The target is a DUF6894 domain-containing protein from Mesorhizobium.

Target sequence: MPRFYFDWDESNELAIVDDIGLELPDLAAAKAEAAQALAEWSKNVVPRADRQELAITVRDGHGDPCLKTHLIFEAIVLQFPN

Starting antibody Fv, numbered sequentially along each chain: VH: QVQLQESGPGLVAPSQSLSITCTVSGFSVSKHIVNWVRQPPGKGLEWLGMIYGKGTTDYNSALKSRLSISKDNSKSQVFLKMNSLHTDDTARYYCARSRHLYLAYWGQGTTVTVSS VL: DIVLTQSPASLSASVGETVTITCRASGNIETSLAWYQQKQGKSPQLLVYYASRLVDGVPSRFSGSGSGTQYSLKINSLQPDDFGSYYCQHTYVTPWTFGGGTKLEIK

None of these binders has been made or assayed, so all structures and binding outcomes are predictions.

Trial 1 combines heavy K31R and L101F. Heavy Lys31 lies against target Leu14 and Val17, and heavy Leu101 against target Trp8 and Glu40. By the model, binding is about as likely as before, so the starting design remains the incumbent. The arginine repeats the lysine's contacts, while the phenylalanine also reaches target Trp41 and Asn44, without evident net benefit.

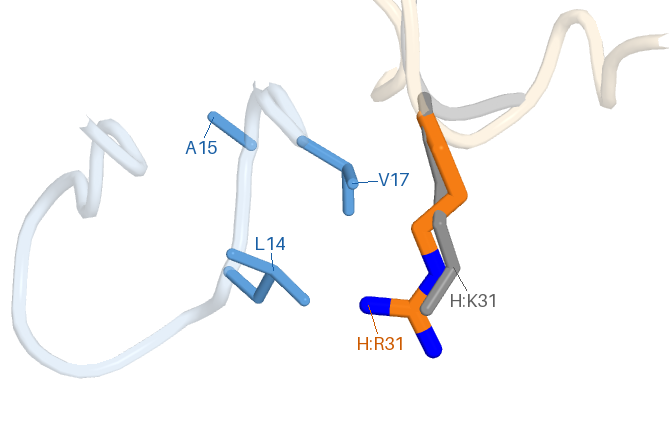
Heavy K31R, with the old side chain in gray, the new in orange, and target Leu14, Ala15 and Val17 in blue. These views use one predicted model apiece and draw its polar contacts as dashes; the description keeps to bonds found in a majority of the models.

Trial 2 tries heavy L101F with heavy Y52W and light T94V. Heavy Tyr52 rests on target Ile16, and the light Thr94 backbone hydrogen-bonds to target Asn44. The model finds this design more likely to bind, and it becomes the incumbent. The tryptophan adds target Trp41 and Val45, the phenylalanine again adds Trp41 and Asn44, and the valine keeps the backbone bond. The rings may work together around Trp41, though no swap is isolated.

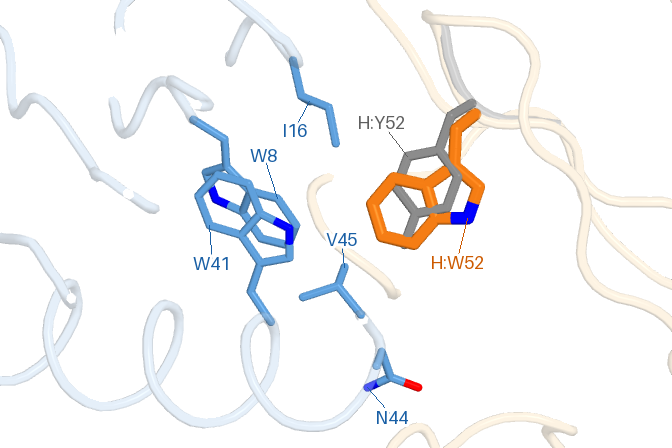
Heavy Y52W with target Ile16, Trp41 and Val45.

Trial 3 makes heavy K31P and light Y49R. The lysine bonds to the backbone of target Leu14 and Val17, and the framework tyrosine grazes target Leu22 and Glu33. Predicted binding is far less likely. The arginine gains a salt bridge to Glu33, but proline loses Leu14, and contacts elsewhere shift. Proline's rigidity may disturb how the loop sits.

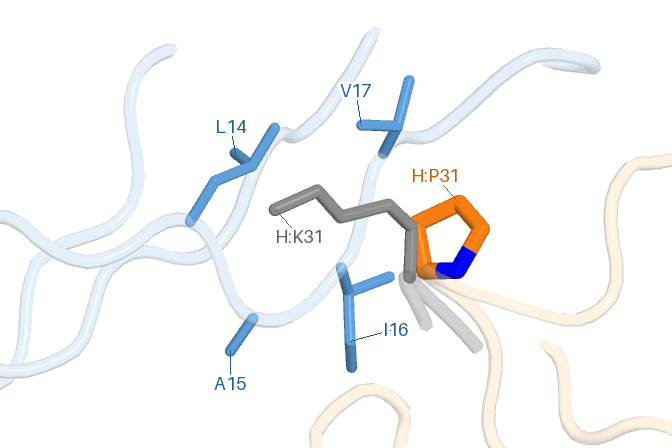
Heavy K31P beside target Leu14 through Val17.

Trial 4 pairs heavy I33M, at a contact with target Ile16, with heavy F101Y, at the ring among target Trp8, Glu40, Trp41 and Asn44. The result is far less likely to bind, by the model. No reliable complex emerges, so contacts cannot explain the drop.

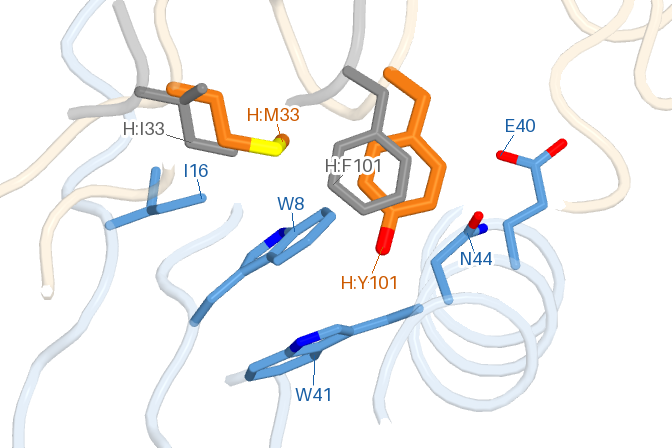
Heavy F101Y and I33M with target Trp8, Ile16, Glu40 and Trp41.

Trial 5 introduces heavy R99H and light Y50R. Heavy Arg99 forms a salt bridge with target Asp18 and touches Ile20, while light Tyr50 meets target Gln36, Ala37 and Glu40. Binding becomes more likely in the model, and both swaps carry forward. The histidine hydrogen-bonds to Asp18 and lies along target Ile20, Gly21 and Leu22. The new arginine bridges target Glu33 and Glu40, so its charge plausibly suits this acidic helix face.

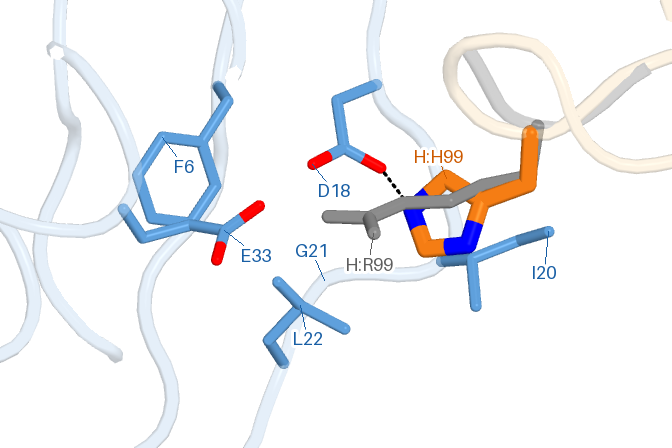
Heavy R99H with target Asp18, Ile20, Gly21 and Leu22.

Trial 6 applies heavy F101D and Y105I, replacing the ring by target Trp8 and Trp41 and the ring on target Ile20. This variant is predicted to be less likely to bind. The isoleucine only skims Ile20. The aspartate gives up the aromatic packing and sits near target Glu40, which probably repels it.

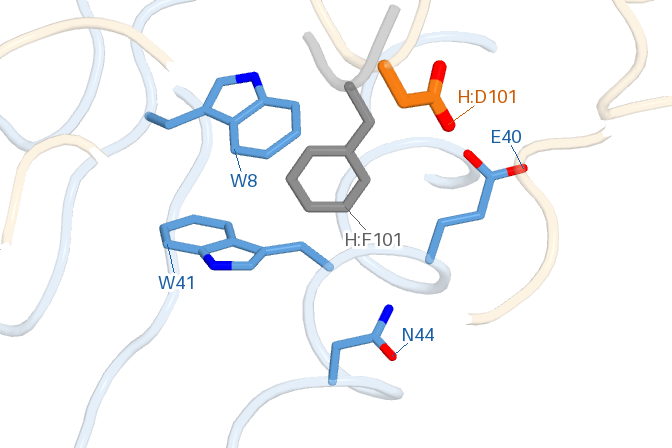
Heavy F101D among target Trp8, Glu40, Trp41 and Asn44.

Trial 7 revisits heavy F101Y, alongside heavy G26A and light R53T. The glycine brushes target Asp19, and the arginine pairs with target Glu33. The model rates binding less likely. Both those contacts disappear, and the tyrosine keeps target Trp8, Glu40 and Trp41 but loses Asn44. Taken with trial 4, this suggests that the added hydroxyl fits poorly, though it is never tested alone.

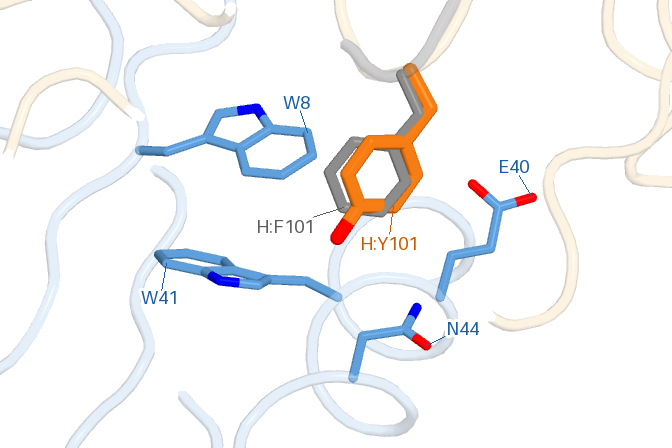
Heavy F101Y among target Trp8, Glu40, Trp41 and Asn44.

Trial 8 makes heavy F101G and Y102I, changing the ring beside the target's tryptophans and a tyrosine that hydrogen-bonds to target Glu40. By the model, the design is far less likely to bind. Its placement is too uncertain to read contacts from, but lost packing and a floppier loop are plausible causes.

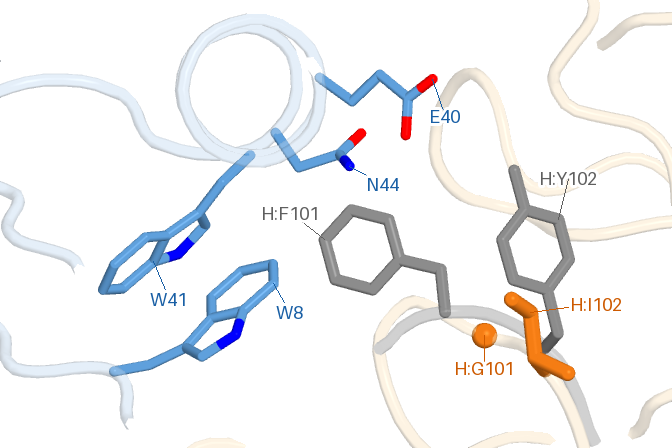
Heavy F101G and Y102I with target Trp8, Glu40 and Trp41.

Trial 9 combines heavy K54Y and light Y92A. The lysine pairs with target Glu10, and the light tyrosine leans on target Lys43. The predicted likelihood of binding hardly moves, and the incumbent stays. Heavy Tyr54 hydrogen-bonds to Glu10 and touches target Glu13 and Ala15, perhaps offsetting the packing lost at Lys43.

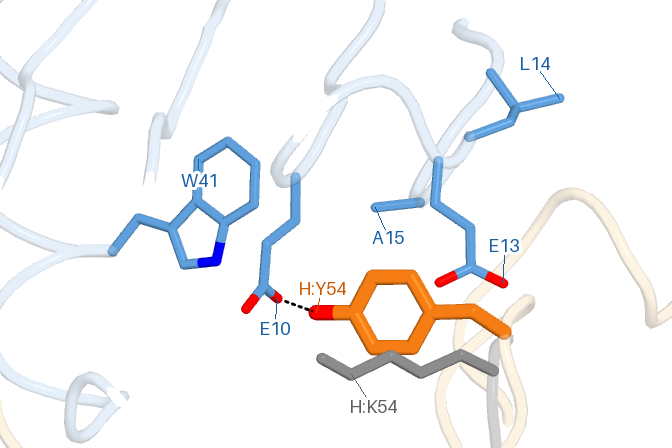
Heavy K54Y with target Glu10, Glu13 and Ala15.

Trial 10 brings heavy G53A, heavy F101S and light Y92F. The old residues respectively graze target Ala15, cover the Trp8 and Trp41 patch, and rest on Lys43. Binding is far less likely, according to the model. The alanine now packs against Ala15 and light Phe92 keeps the tyrosine's contacts, but the serine scarcely reaches target Glu40. The vacated aromatic patch is the likeliest cause.

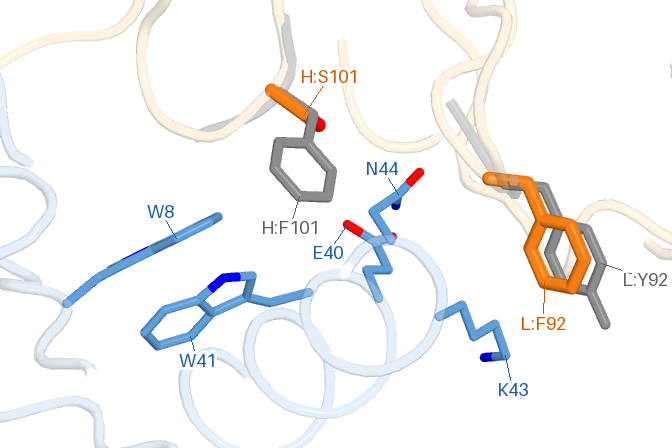
Heavy F101S and light Y92F with target Trp8, Trp41 and Lys43.

Trial 11 tests heavy H100M and light E30D. The histidine sits against target Phe6 and Trp8, and the glutamate pairs with target Lys43. The model finds this about as likely to bind as the incumbent, which stays. Methionine preserves the packing, while aspartate trades the salt bridge for a backbone hydrogen bond with target Gln36. That bridge seems dispensable.

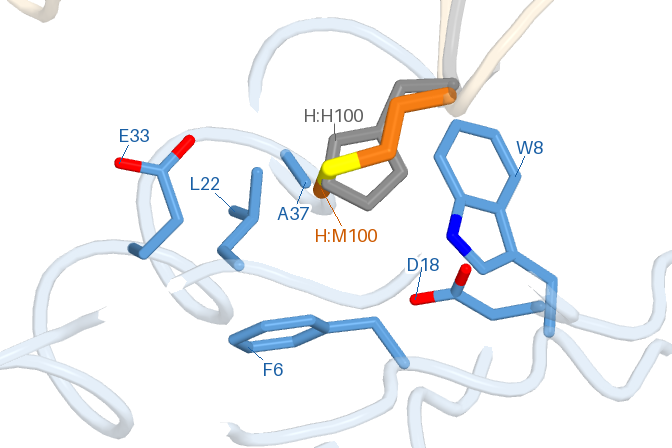
Heavy H100M with target Phe6 and Trp8.

Trial 12 makes light Y92E and V93H. The tyrosine touches target Lys43 and bonds through its backbone to Asn44, and the valine skims both. Modelled binding is about equally likely, and neither swap is kept. The glutamate adds a salt bridge to Lys43, perhaps too exposed to water to matter, and the histidine remains peripheral.

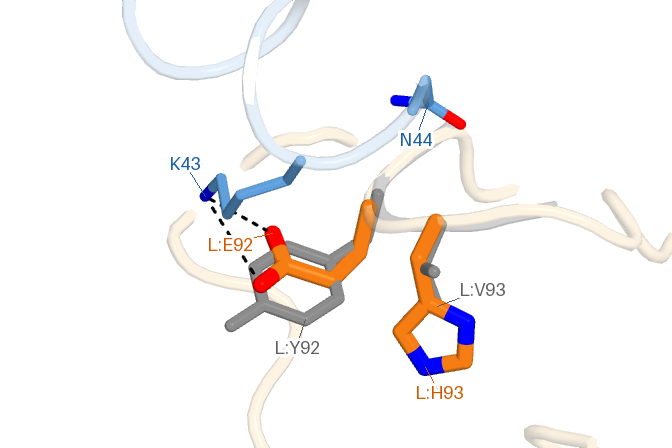
Light Y92E and V93H with target Lys43 and Asn44.

Trial 13 pairs heavy S30A, at a faint contact with target Ala15, with heavy Y105S, at the ring on target Ile20. Binding is no more or less likely in the model, so the incumbent stands. The alanine changes little and the serine loses Ile20, suggesting that this ring contributes little.

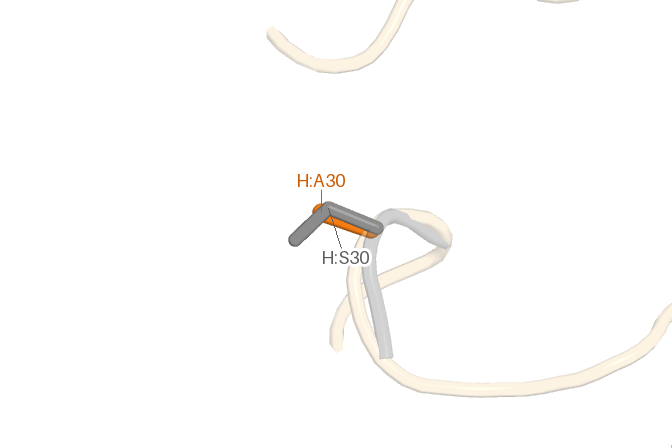
Heavy S30A, with no target residue near enough to draw.

Trial 14 tries heavy A104K and light D56Q. The alanine just reaches target Ile20, and the aspartate pairs with target Arg3 while lying near Glu23. The design comes out about as likely to bind, by the model, and is not adopted. The lysine settles against Ile20 and the glutamine hydrogen-bonds to Arg3. Losing an attraction and a repulsion together may cancel out.

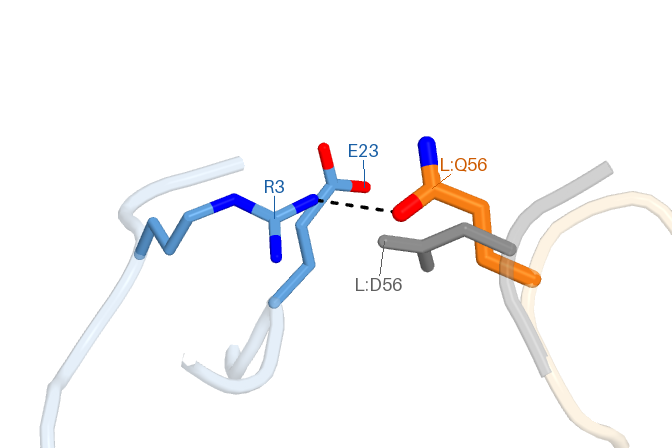
Light D56Q with target Arg3 and Glu23.

Trial 15 combines heavy H100R, beside target Phe6 and Trp8, with light T91L, at a backbone bond to target Asn44. The computed likelihood of binding is roughly unchanged, and the incumbent holds. The arginine loses Trp8 but bridges to target Glu33, and the leucine loses the Asn44 bond. The new charge pair may compensate for those losses.

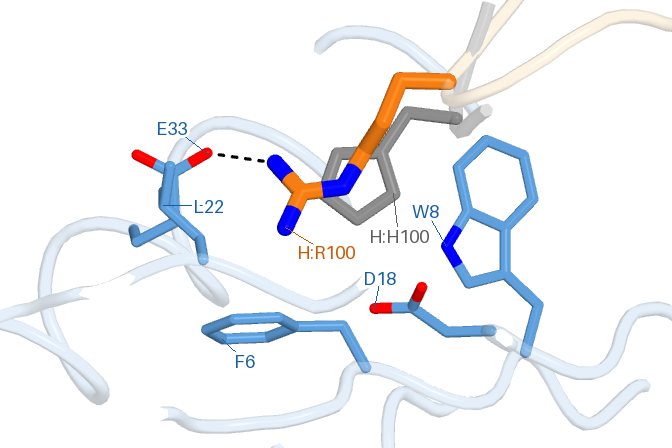
Heavy H100R with target Phe6, Trp8 and Glu33.

Trial 16 makes heavy H100F at the same site, together with light R53N, where the arginine pairs with target Glu33. By the model this design is more likely to bind, and it becomes the incumbent. The phenylalanine keeps target Phe6 and Trp8 and adds Leu22 and Ala37, while the asparagine makes no lasting contact. Fuller occupation of this hydrophobic patch is the probable reason, although the swaps are not separated.

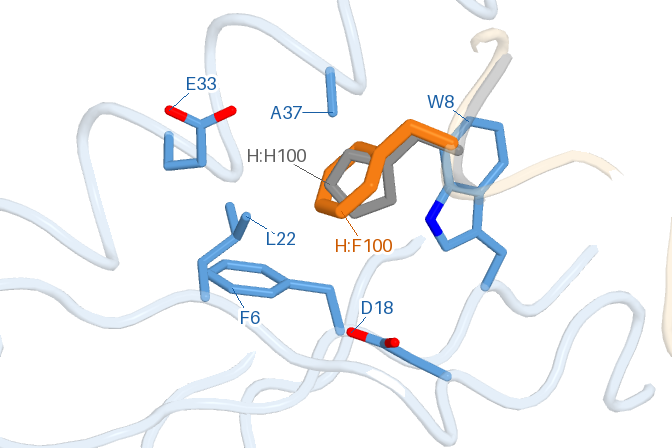
Heavy H100F with target Phe6, Trp8, Leu22 and Ala37.

Trial 17 applies heavy F27Y, R97Y and F101R. Heavy Phe27 grazes target Asp19, heavy Arg97 forms a salt bridge with it, and heavy Phe101 adjoins target Trp8 and Trp41. The model makes binding far less likely and settles on no dependable arrangement. Removing the bridge or putting a charge in the aromatic patch could be responsible.

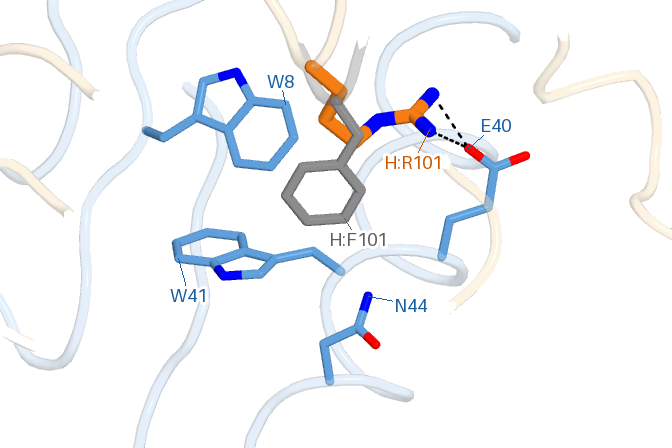
Heavy F101R with target Trp8, Glu40, Trp41 and Asn44.

Trial 18 tests light R50Y and V93I. The arginine bridges target Glu33 and Glu40, and the valine brushes target Lys43 and Asn44. Predicted binding is less likely, so the incumbent remains. The tyrosine lies on the helix and hydrogen-bonds to Glu40, while the isoleucine stays marginal. The lost salt bridges probably account for the decline.

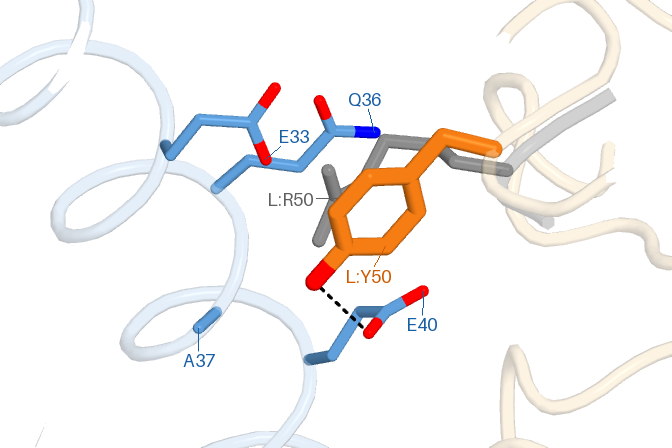
Light R50Y with target Glu33, Gln36, Ala37 and Glu40.

The best design is that of trial 16, carrying heavy Y52W, R99H, H100F and L101F and light Y50R, R53N and T94V. By the model, it is far more likely to bind than the start, and its interface is confidently predicted.

Final sequence: VH: QVQLQESGPGLVAPSQSLSITCTVSGFSVSKHIVNWVRQPPGKGLEWLGMIWGKGTTDYNSALKSRLSISKDNSKSQVFLKMNSLHTDDTARYYCARSHFFYLAYWGQGTTVTVSS VL: DIVLTQSPASLSASVGETVTITCRASGNIETSLAWYQQKQGKSPQLLVYRASNLVDGVPSRFSGSGSGTQYSLKINSLQPDDFGSYYCQHTYVVPWTFGGGTKLEIK

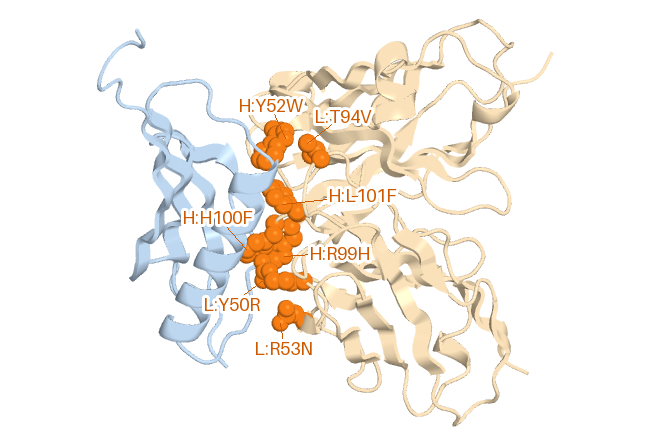
The final complex, with the target in pale blue, the binder in pale orange and side chains changed from the start as orange spheres.

The predictions favor an aromatic core from the heavy chain: Phe100 against target Phe6, Trp8, Leu22 and Ala37, Phe101 against target Trp8, Glu40, Trp41 and Asn44, and Trp52 against target Trp41 and Val45. Beside it, they favor a positive side chain at light 50 for target Glu33 and Glu40, with heavy His99 along the target loop from Asp18 to Leu22. Every incumbent also keeps the salt bridge from heavy Arg97 to target Asp19, and backbone bonds from heavy 31 to target Val17 and from light 91, 92 and 94 to target Asn44.

Heavy 30, 54, 104 and 105 and light 30, 56, 92 and 93 appear more tolerant of change. The model disfavors designs with a small, charged or hydroxyl-bearing residue at heavy 101, with proline at heavy 31, or with light 50 returned to tyrosine, though each of these is seen only alongside other swaps.